Swapping side chains on a minibinder for a DUF1801 protein

The target is a DUF1801 domain-containing protein from Planctomycetia.

Target sequence: MVDLDLRKLSAPIEALRPEIKQAYANLDRKWEAIADCLKPVPVAVSYAYFQDEGDFDCLVWQKWNGKKRICIQVNVFKQQSAYGGGDYETTTTPYEEWSAEQRAYMLRHVPGLFEAAEKQTREFIEQTKN

Starting binder sequence: MNPIFRELFEEYLARFRAALAVTDDPYEAYSAEARPLRREVEEAAEELIRRSGDEAYRERIREEAHQAIQQFRPTGREYIRKEFFNL

The predicted pose of the binder on its target:
């Protein structure tokens, strides 16, 4: 077996290190800015970006550890028995805990989250008029 | 499990994983393979049931088909987690 020269093989990757750091920082900044834009929204918001046979995954704006955060909420339906019935198992992950791949992918669903946020805010305002 | 359902499951899982490697939307890739799998398993089950007069065998086939279809969802979600989102 031929000995590997890892320094030579890795040199092009090491040269990318500043660009990789910048990419992660850019994603962080984008999500912080998105969350800042949602701060005026006074209600919890949910936008489903995936649904399959009772399961649904959402981007949400809701309370997490005492303050509103953008989170991924995964809702998996667990059937308890053949007789029917069951419960959802819900996992909620704030954007600070997402992988870089999740942060990049979820950007496409930001417009849907904002549309849901506008709708829910208008409904809240209307409810306060009576 | 009836080997026909296992073969279909593995075939569609392999197609899904190949799509995951190149897709920009893992949920679209999942949906594109999950729907045809369900259809193929249901059709295979109907054929096996039509060929048998044994009610116990027919009930077993219905259950195994259902299990194959239902198992694809958690399996696919785990591959999305691990292979697309690097979790």
């Amino acid at each position: 077996m031929v000995d590997l020269d890892l320094r030579k093989l890795s040199a092009p990757i090491e040269a990318l290190r500043p660009e990789i750091k910048q990419a992660y920082a850019n994603l962080d900044r984008k999500w912080e800015a998105i969350a800042d834009c949602l701060k005026p929204v006074p209600v919890a918001v949910s936008y489903a970006y995936f649904q399959d046979e009772g399961d649904f995954d959402c981007l949400v704006w809701q309370k997490w550890n005492g303050k509103k955060r953008i989170c991924i909420q995964v809702n998996v339906f667990k059937q308890q028995s053949a007789y029917g019935g069951g419960d959802y198992e819900t996992t909620t992950t704030p954007y600070e805990e997402w992988s870089a791949e999740q942060r990049a992918y979820m950007l496409r669903h930001v417009p849907g989250l904002f549309e849901a946020a506008e709708k829910q805010t208008r409904e809240f305002i209307e409810q306060t008029k009576n | 499990m009836n080997p026909i359902f296992r073969e279909l499951f593995e075939e569609y899982l392999a197609r899904f994983r190949a799509a995951l490697a190149v897709t920009d939307d893992p949920y679209e890739a999942y949906s594109a393979e999950a729907r045809p799998l369900r259809r193929e398993v249901e059709e295979a089950a109907e054929e096996l049931i039509r060929r048998s007069g044994d009610e116990a065998y027919r009930e077993r086939i219905r259950e195994e088909a259902h299990q194959a279809i239902q198992q694809f969802r958690p399996t696919g979600r785990e591959y999305i987690r691990k292979e697309f989102f690097n979790l």

Every structure and binding outcome here is a computed prediction, with no experimental measurement behind it.

The first mutant is R73K/N86G. In the starting binder, R73 on helix 3 forms salt bridges with target E53 and D55, and N86 in the tail grazes target E101. The predicted effect on binding is neutral. K73 keeps only the D55 bridge and binder Y30 leaves target D52, but binder R38 and R77 gain bridges to target D52 and D55 respectively, which may compensate. The starting design remains the parent, the best design so far and the basis for the next mutant.

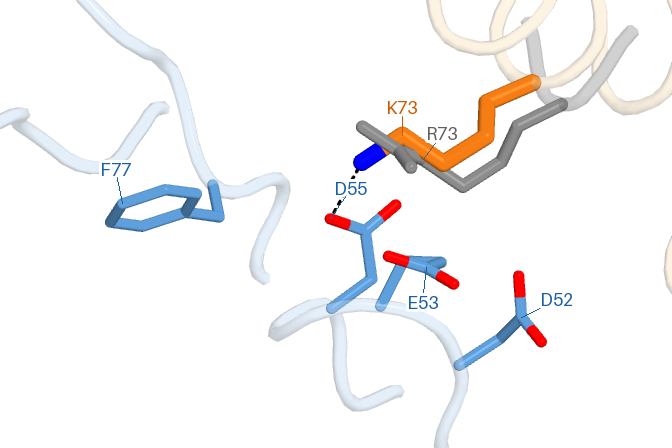
R73K, with the old side chain in gray, the new one in orange, and target D52, E53, D55 and F77 in blue. Throughout, dashed lines are the polar contacts of just the one model drawn; a bond that most other predictions lack is treated as absent in the text.

A65G/R73K pairs the same lysine swap with one at A65, a helix 3 residue with no steady target contact. With these swaps, the modelled association seems to improve. G65 makes no contact either, and the bridges shift as before, but binder R77 now also rests against target V76. Glycine might let the helix settle differently, though the contacts don't establish that. This becomes the parent.

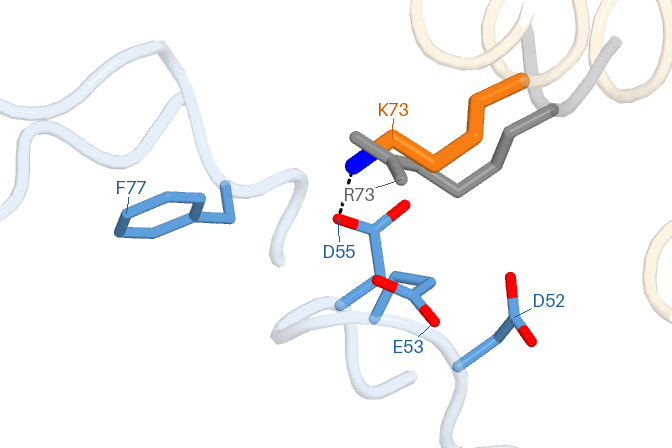
R73K in the A65G/R73K mutant, with target D52, E53, D55 and F77.

Next is S31L/H66F. S31 on helix 2 only brushes target F50, and H66 on helix 3 has no steady partner. This mutant is expected to surpass the parent in binding. L31 lies against target F50 and D52, and F66 against the target loop at Q79, S81 and A82. Binder E63 and Q67 also gain hydrogen bonds to that loop's backbone. Both swaps plausibly bury more surface, and their contributions can't be separated. Both are carried forward.

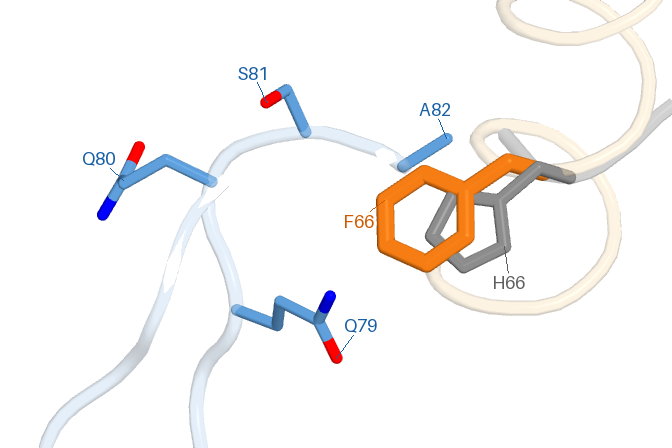
H66F beside target Q79, Q80, S81 and A82.

Q70E/L87Q changes Q70, which lightly touches target Q79, and the terminal L87, which sits against target S99 and Q102. This binder should bind less avidly than the parent. E70 only skims target F77, K78 and Q79, while Q87 hydrogen bonds to S99 and Q102. Binder Q67 loses its bond to target Q80 and binder F84 comes off target Y105, losses that may outweigh the new bonds. Neither swap is kept.

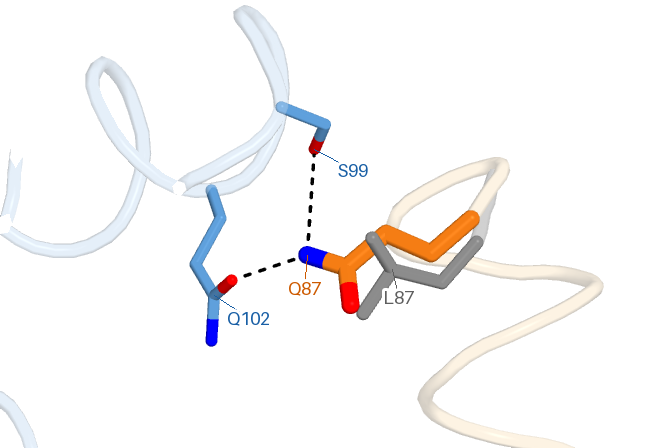
L87Q with target S99 and Q102.

P74F replaces a helix 3 proline that makes no steady target contact. Its computed effect on binding is positive. F74 covers V76 and K78 on a target strand, and binder Q70 gains a hydrogen bond to the backbone of target Q79. The ring probably uses nonpolar surface offered by the valine and the lysine's stem, and removing a proline may also steady the helix. This is the new parent.

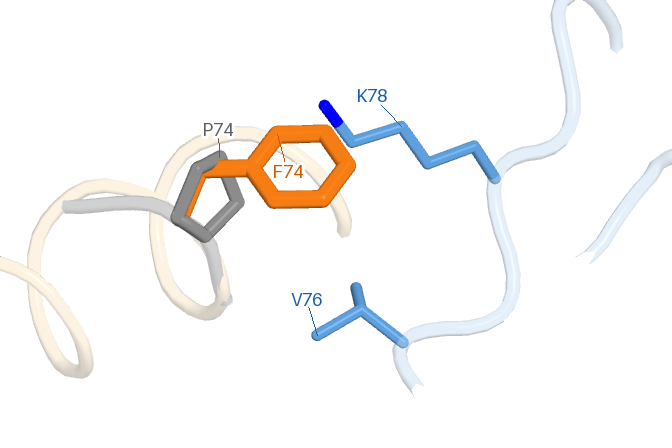
P74F with target V76 and K78.

In Y27G/K73Q, the old Y27 on helix 2 nestles against target Y49, F50 and Y105, while K73 bridges to target D55 and bonds to the backbone of target F77. The predicted association deteriorates sharply. G27 hardly reaches F50, Q73 makes only a hydrogen bond to D55, and binder D25 loses its bridge to target R108. Losing the ring, the charge or both could be responsible. The parent stays.

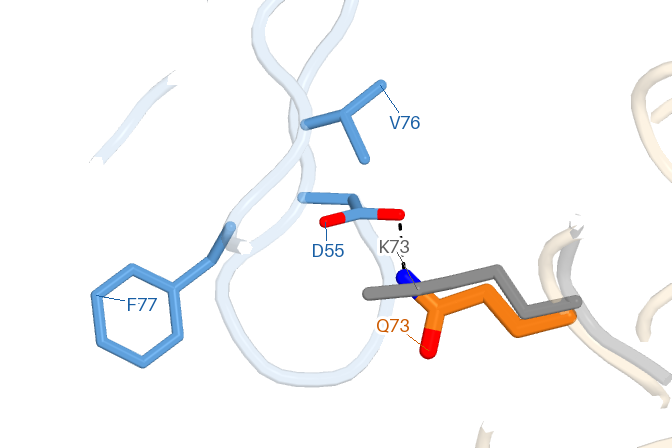
K73Q with target D55, V76 and F77.

E59D shortens a helix 3 side chain that leans on target Y83. The mutant is expected to equal the parent in binding. D59 keeps that contact and adds a hydrogen bond to Y83, while binder Q67 loses its bond to target Q80. It may be an even trade, and the swap isn't kept.

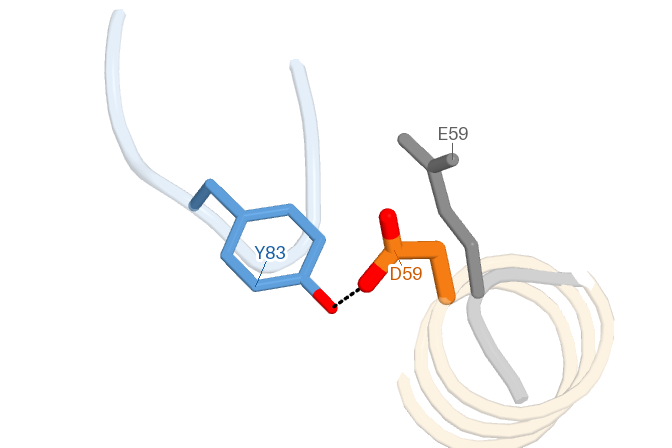
E59D next to target Y83.

R77Y replaces a helix 3 arginine that bridges to target D55 and D57 and touches V76. This binder should bind about as avidly as the parent. Y77 lies against target F50, D55 and V76 and hydrogen bonds to D55, so aromatic packing apparently makes up for the lost charge pairs. The parent keeps R77.

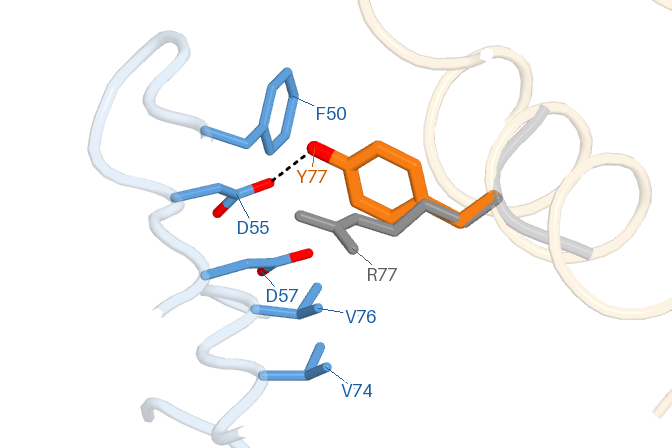
R77Y among target F50, D55, D57, V74 and V76.

E59D/L87Q combines two earlier swaps, at residues touching target Y83 and Q102 respectively. The predicted effect on binding is neutral. Each new side chain hydrogen bonds to its old partner, while binder Q67 and F84 lose their contacts with target Q80 and Y105. Q70E/L87Q had those same losses, so they alone probably don't explain its decline. The parent is unchanged.

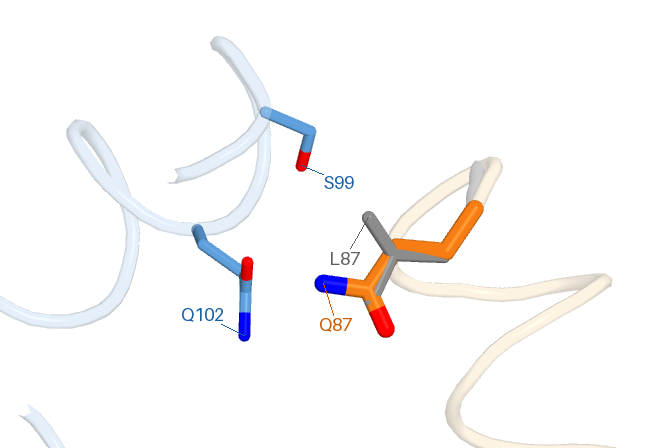
L87Q in the E59D/L87Q mutant, with target S99 and Q102.

P26F changes the proline at the start of helix 2, which rests on target Y105. With this swap, the modelled association seems to deteriorate badly. F26 finds no steady contact, its neighbor Y27 picks up bonds to target Y49 and D57, and contacts with target Y83, V76 and S99 are lost. Proline likely provides a compact fit and a helix start that position the wider interface. The swap is dropped.

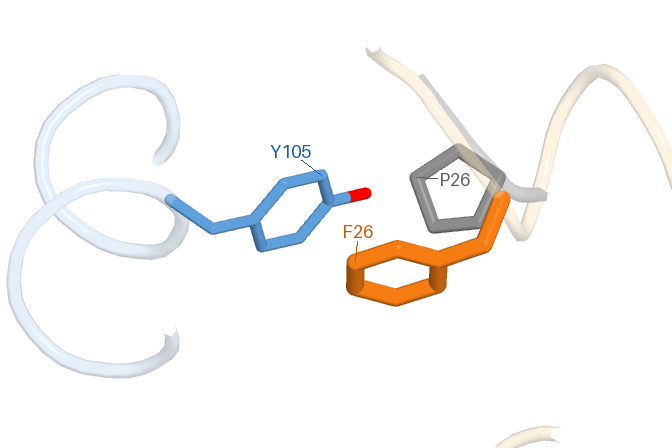
P26F with target Y105.

Q70E now comes alone, on a parent where Q70 hydrogen bonds to the backbone of target Q79. The mutant is expected to match the parent in binding. E70 also bonds to that backbone and nothing else changes, suggesting that the charge is tolerated in this setting. Q70 stays.

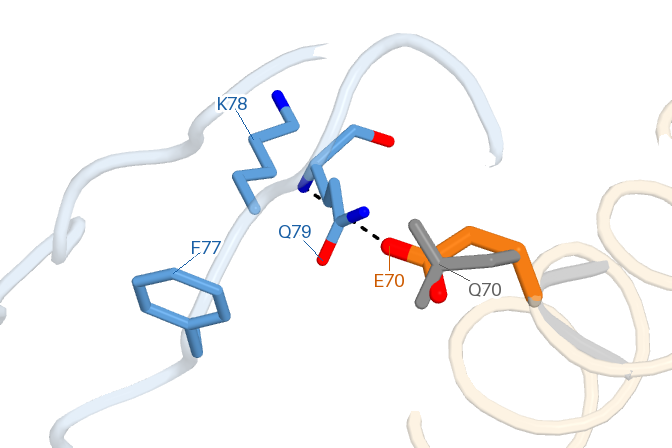
Q70E with target F77, K78 and Q79.

R38M replaces a helix 2 arginine that bridges to target D52 and E53. This binder should bind less avidly than the parent. M38 still lies against E53, but both bridges are gone, as is binder Q67's bond to target Q80. A long neutral side chain seems insufficient beside this acidic pair, and R38 stays.

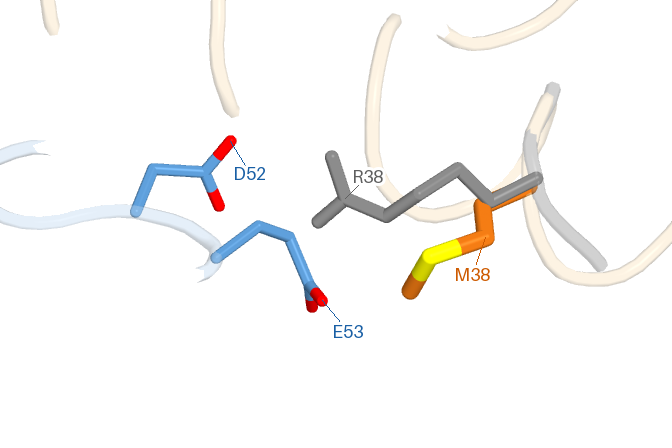
R38M with target D52 and E53.

R58Q alters a helix 3 residue that just grazes target Y83. The computed effect on binding is neutral. Q58 has no steady contact, and nearby binder residues both gain and lose contacts along the target loop. Position 58 looks peripheral, and the parent stands.

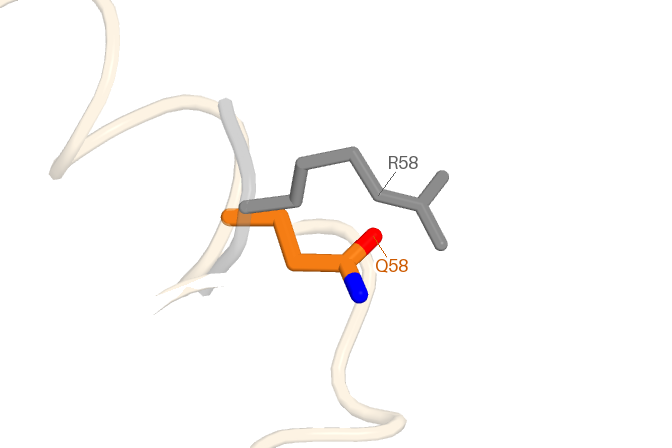
R58Q, with no target residue close enough to draw.

R38K returns to the arginine that pairs with target D52 and E53. The predicted association seems to hold. K38 lies against E53 and keeps that bridge. Binder Q67 loses its bond here just as with methionine, so positive charge is the likely difference between the two swaps. The parent keeps arginine.

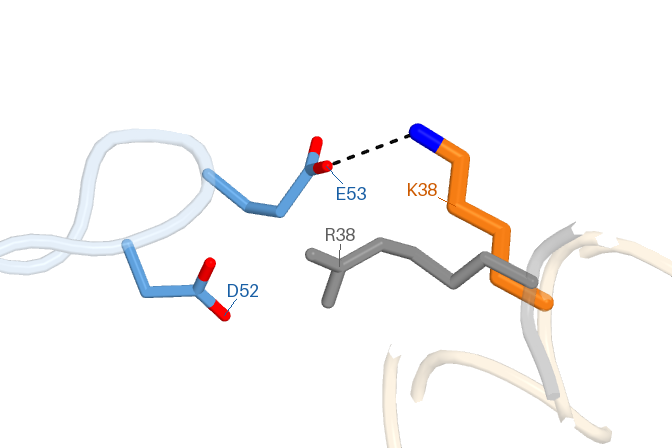
R38K with target D52 and E53.

Y27V/R38N changes both the tyrosine against target Y49, F50 and Y105 and the arginine at target D52 and E53. The mutant is expected to fall far short of the parent in binding. V27 reaches only F50, N38 offers only a hydrogen bond to E53, and binder Q67 and Q70 lose their bonds to the target loop. Reduced packing and lost charge may both contribute. Neither swap is kept.

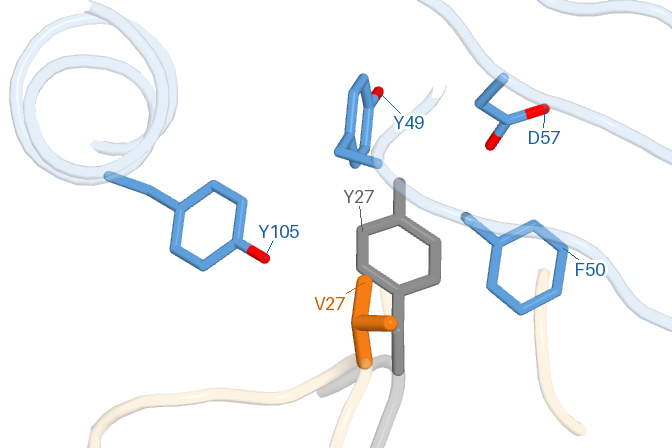
Y27V with target Y49, F50, D57 and Y105.

In P26W/F66Y, the old P26 touches target Y105, and F66 touches target Q79, S81 and A82. This binder should bind much less avidly than the parent. Y66 keeps its contacts and adds a bond to the Q79 backbone. W26 reaches target E101 and Y105, but binder D24 loses its bond to target R108 and binder D25 no longer leans on Y105. Given P26F, I suspect the proline swap, although F66Y is never isolated. The parent stays.

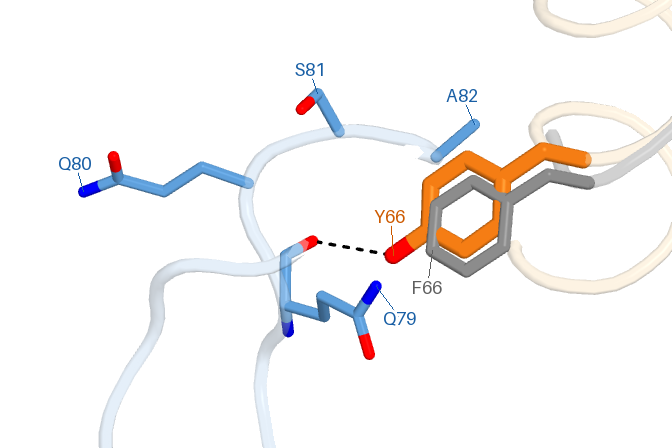
F66Y beside target Q79, Q80, S81 and A82.

Y27L/F74L replaces two rings, Y27 against target Y49, F50 and Y105, and F74 against target V76 and K78. The predicted effect on binding is neutral. L27 still reaches Y49 and F50, and L74 still touches K78, so a sizeable hydrophobic side chain may be enough at either position. The parent is retained.

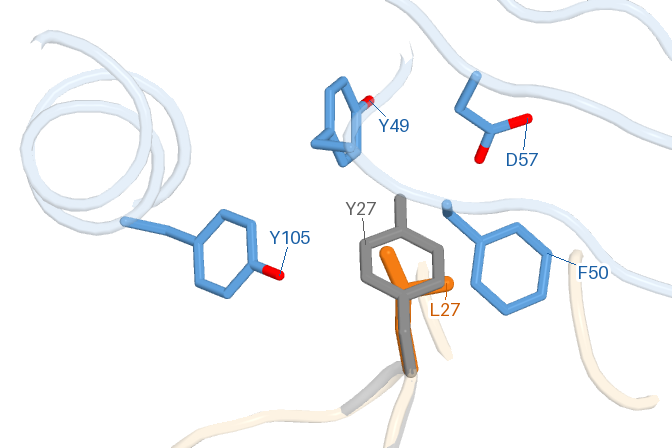
Y27L with target Y49, F50, D57 and Y105.

L31W/Q67N changes L31, which rests on target F50 and D52, and Q67, which bonds to the backbone of target Q80. The modelled association seems to deteriorate. W31 has the same partners as leucine, while N67 loses contact. Several neutral mutants also lose the Q67 bond, so tryptophan's bulk is a possible cause, but the contacts don't settle it. Both swaps are dropped.

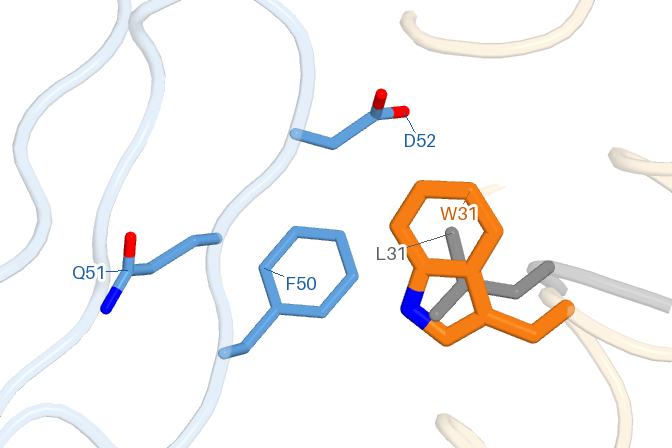
L31W with target F50, Q51 and D52.

The best design overall is S31L/A65G/H66F/R73K/P74F. It is predicted to bind far better than the start, with a confidently modelled interface.

Final binder sequence: MNPIFRELFEEYLARFRAALAVTDDPYEAYLAEARPLRREVEEAAEELIRRSGDEAYRERIREEGFQAIQQFKFTGREYIRKEFFNL

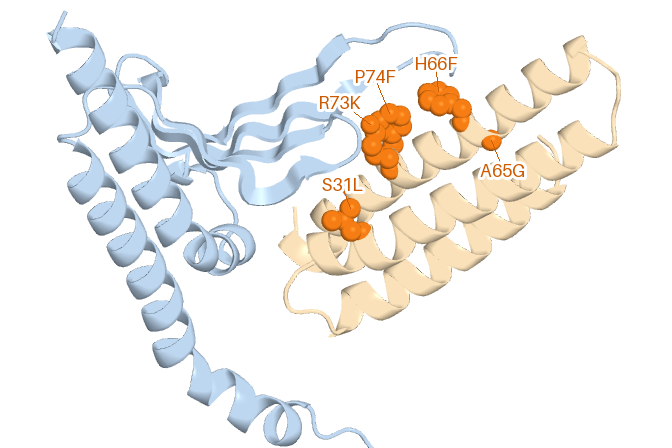
The final complex, with the target in pale blue, the binder in pale orange and the side chains that differ from the start as orange spheres.

Against this target, the predictions favor broad hydrophobic contact supported by positive charge. At the aromatic patch of target Y49, F50 and Y105, they favor proline at binder position 26, tyrosine or leucine at 27, and leucine at 31. Binder F84 and F85 also lie against Y105, though neither is varied. Along helix 3, they favor phenylalanine at 66 against the target's Q79 to A82 loop, and phenylalanine or leucine at 74 near target V76 and K78.

Facing target D52 and E53, the predictions favor arginine or lysine at binder position 38. Binder K73 and R77 complement the neighboring acidic surface, although tyrosine serves about as well at 77, and positions 58, 59 and 70 tolerate the polar swaps tried. The clearest things to avoid are a bulky aromatic at 26 and a neutral residue at 38. On the weaker evidence of paired swaps, the predictions also disfavor a small residue at 27, tryptophan at 31 and loss of the charge at 73.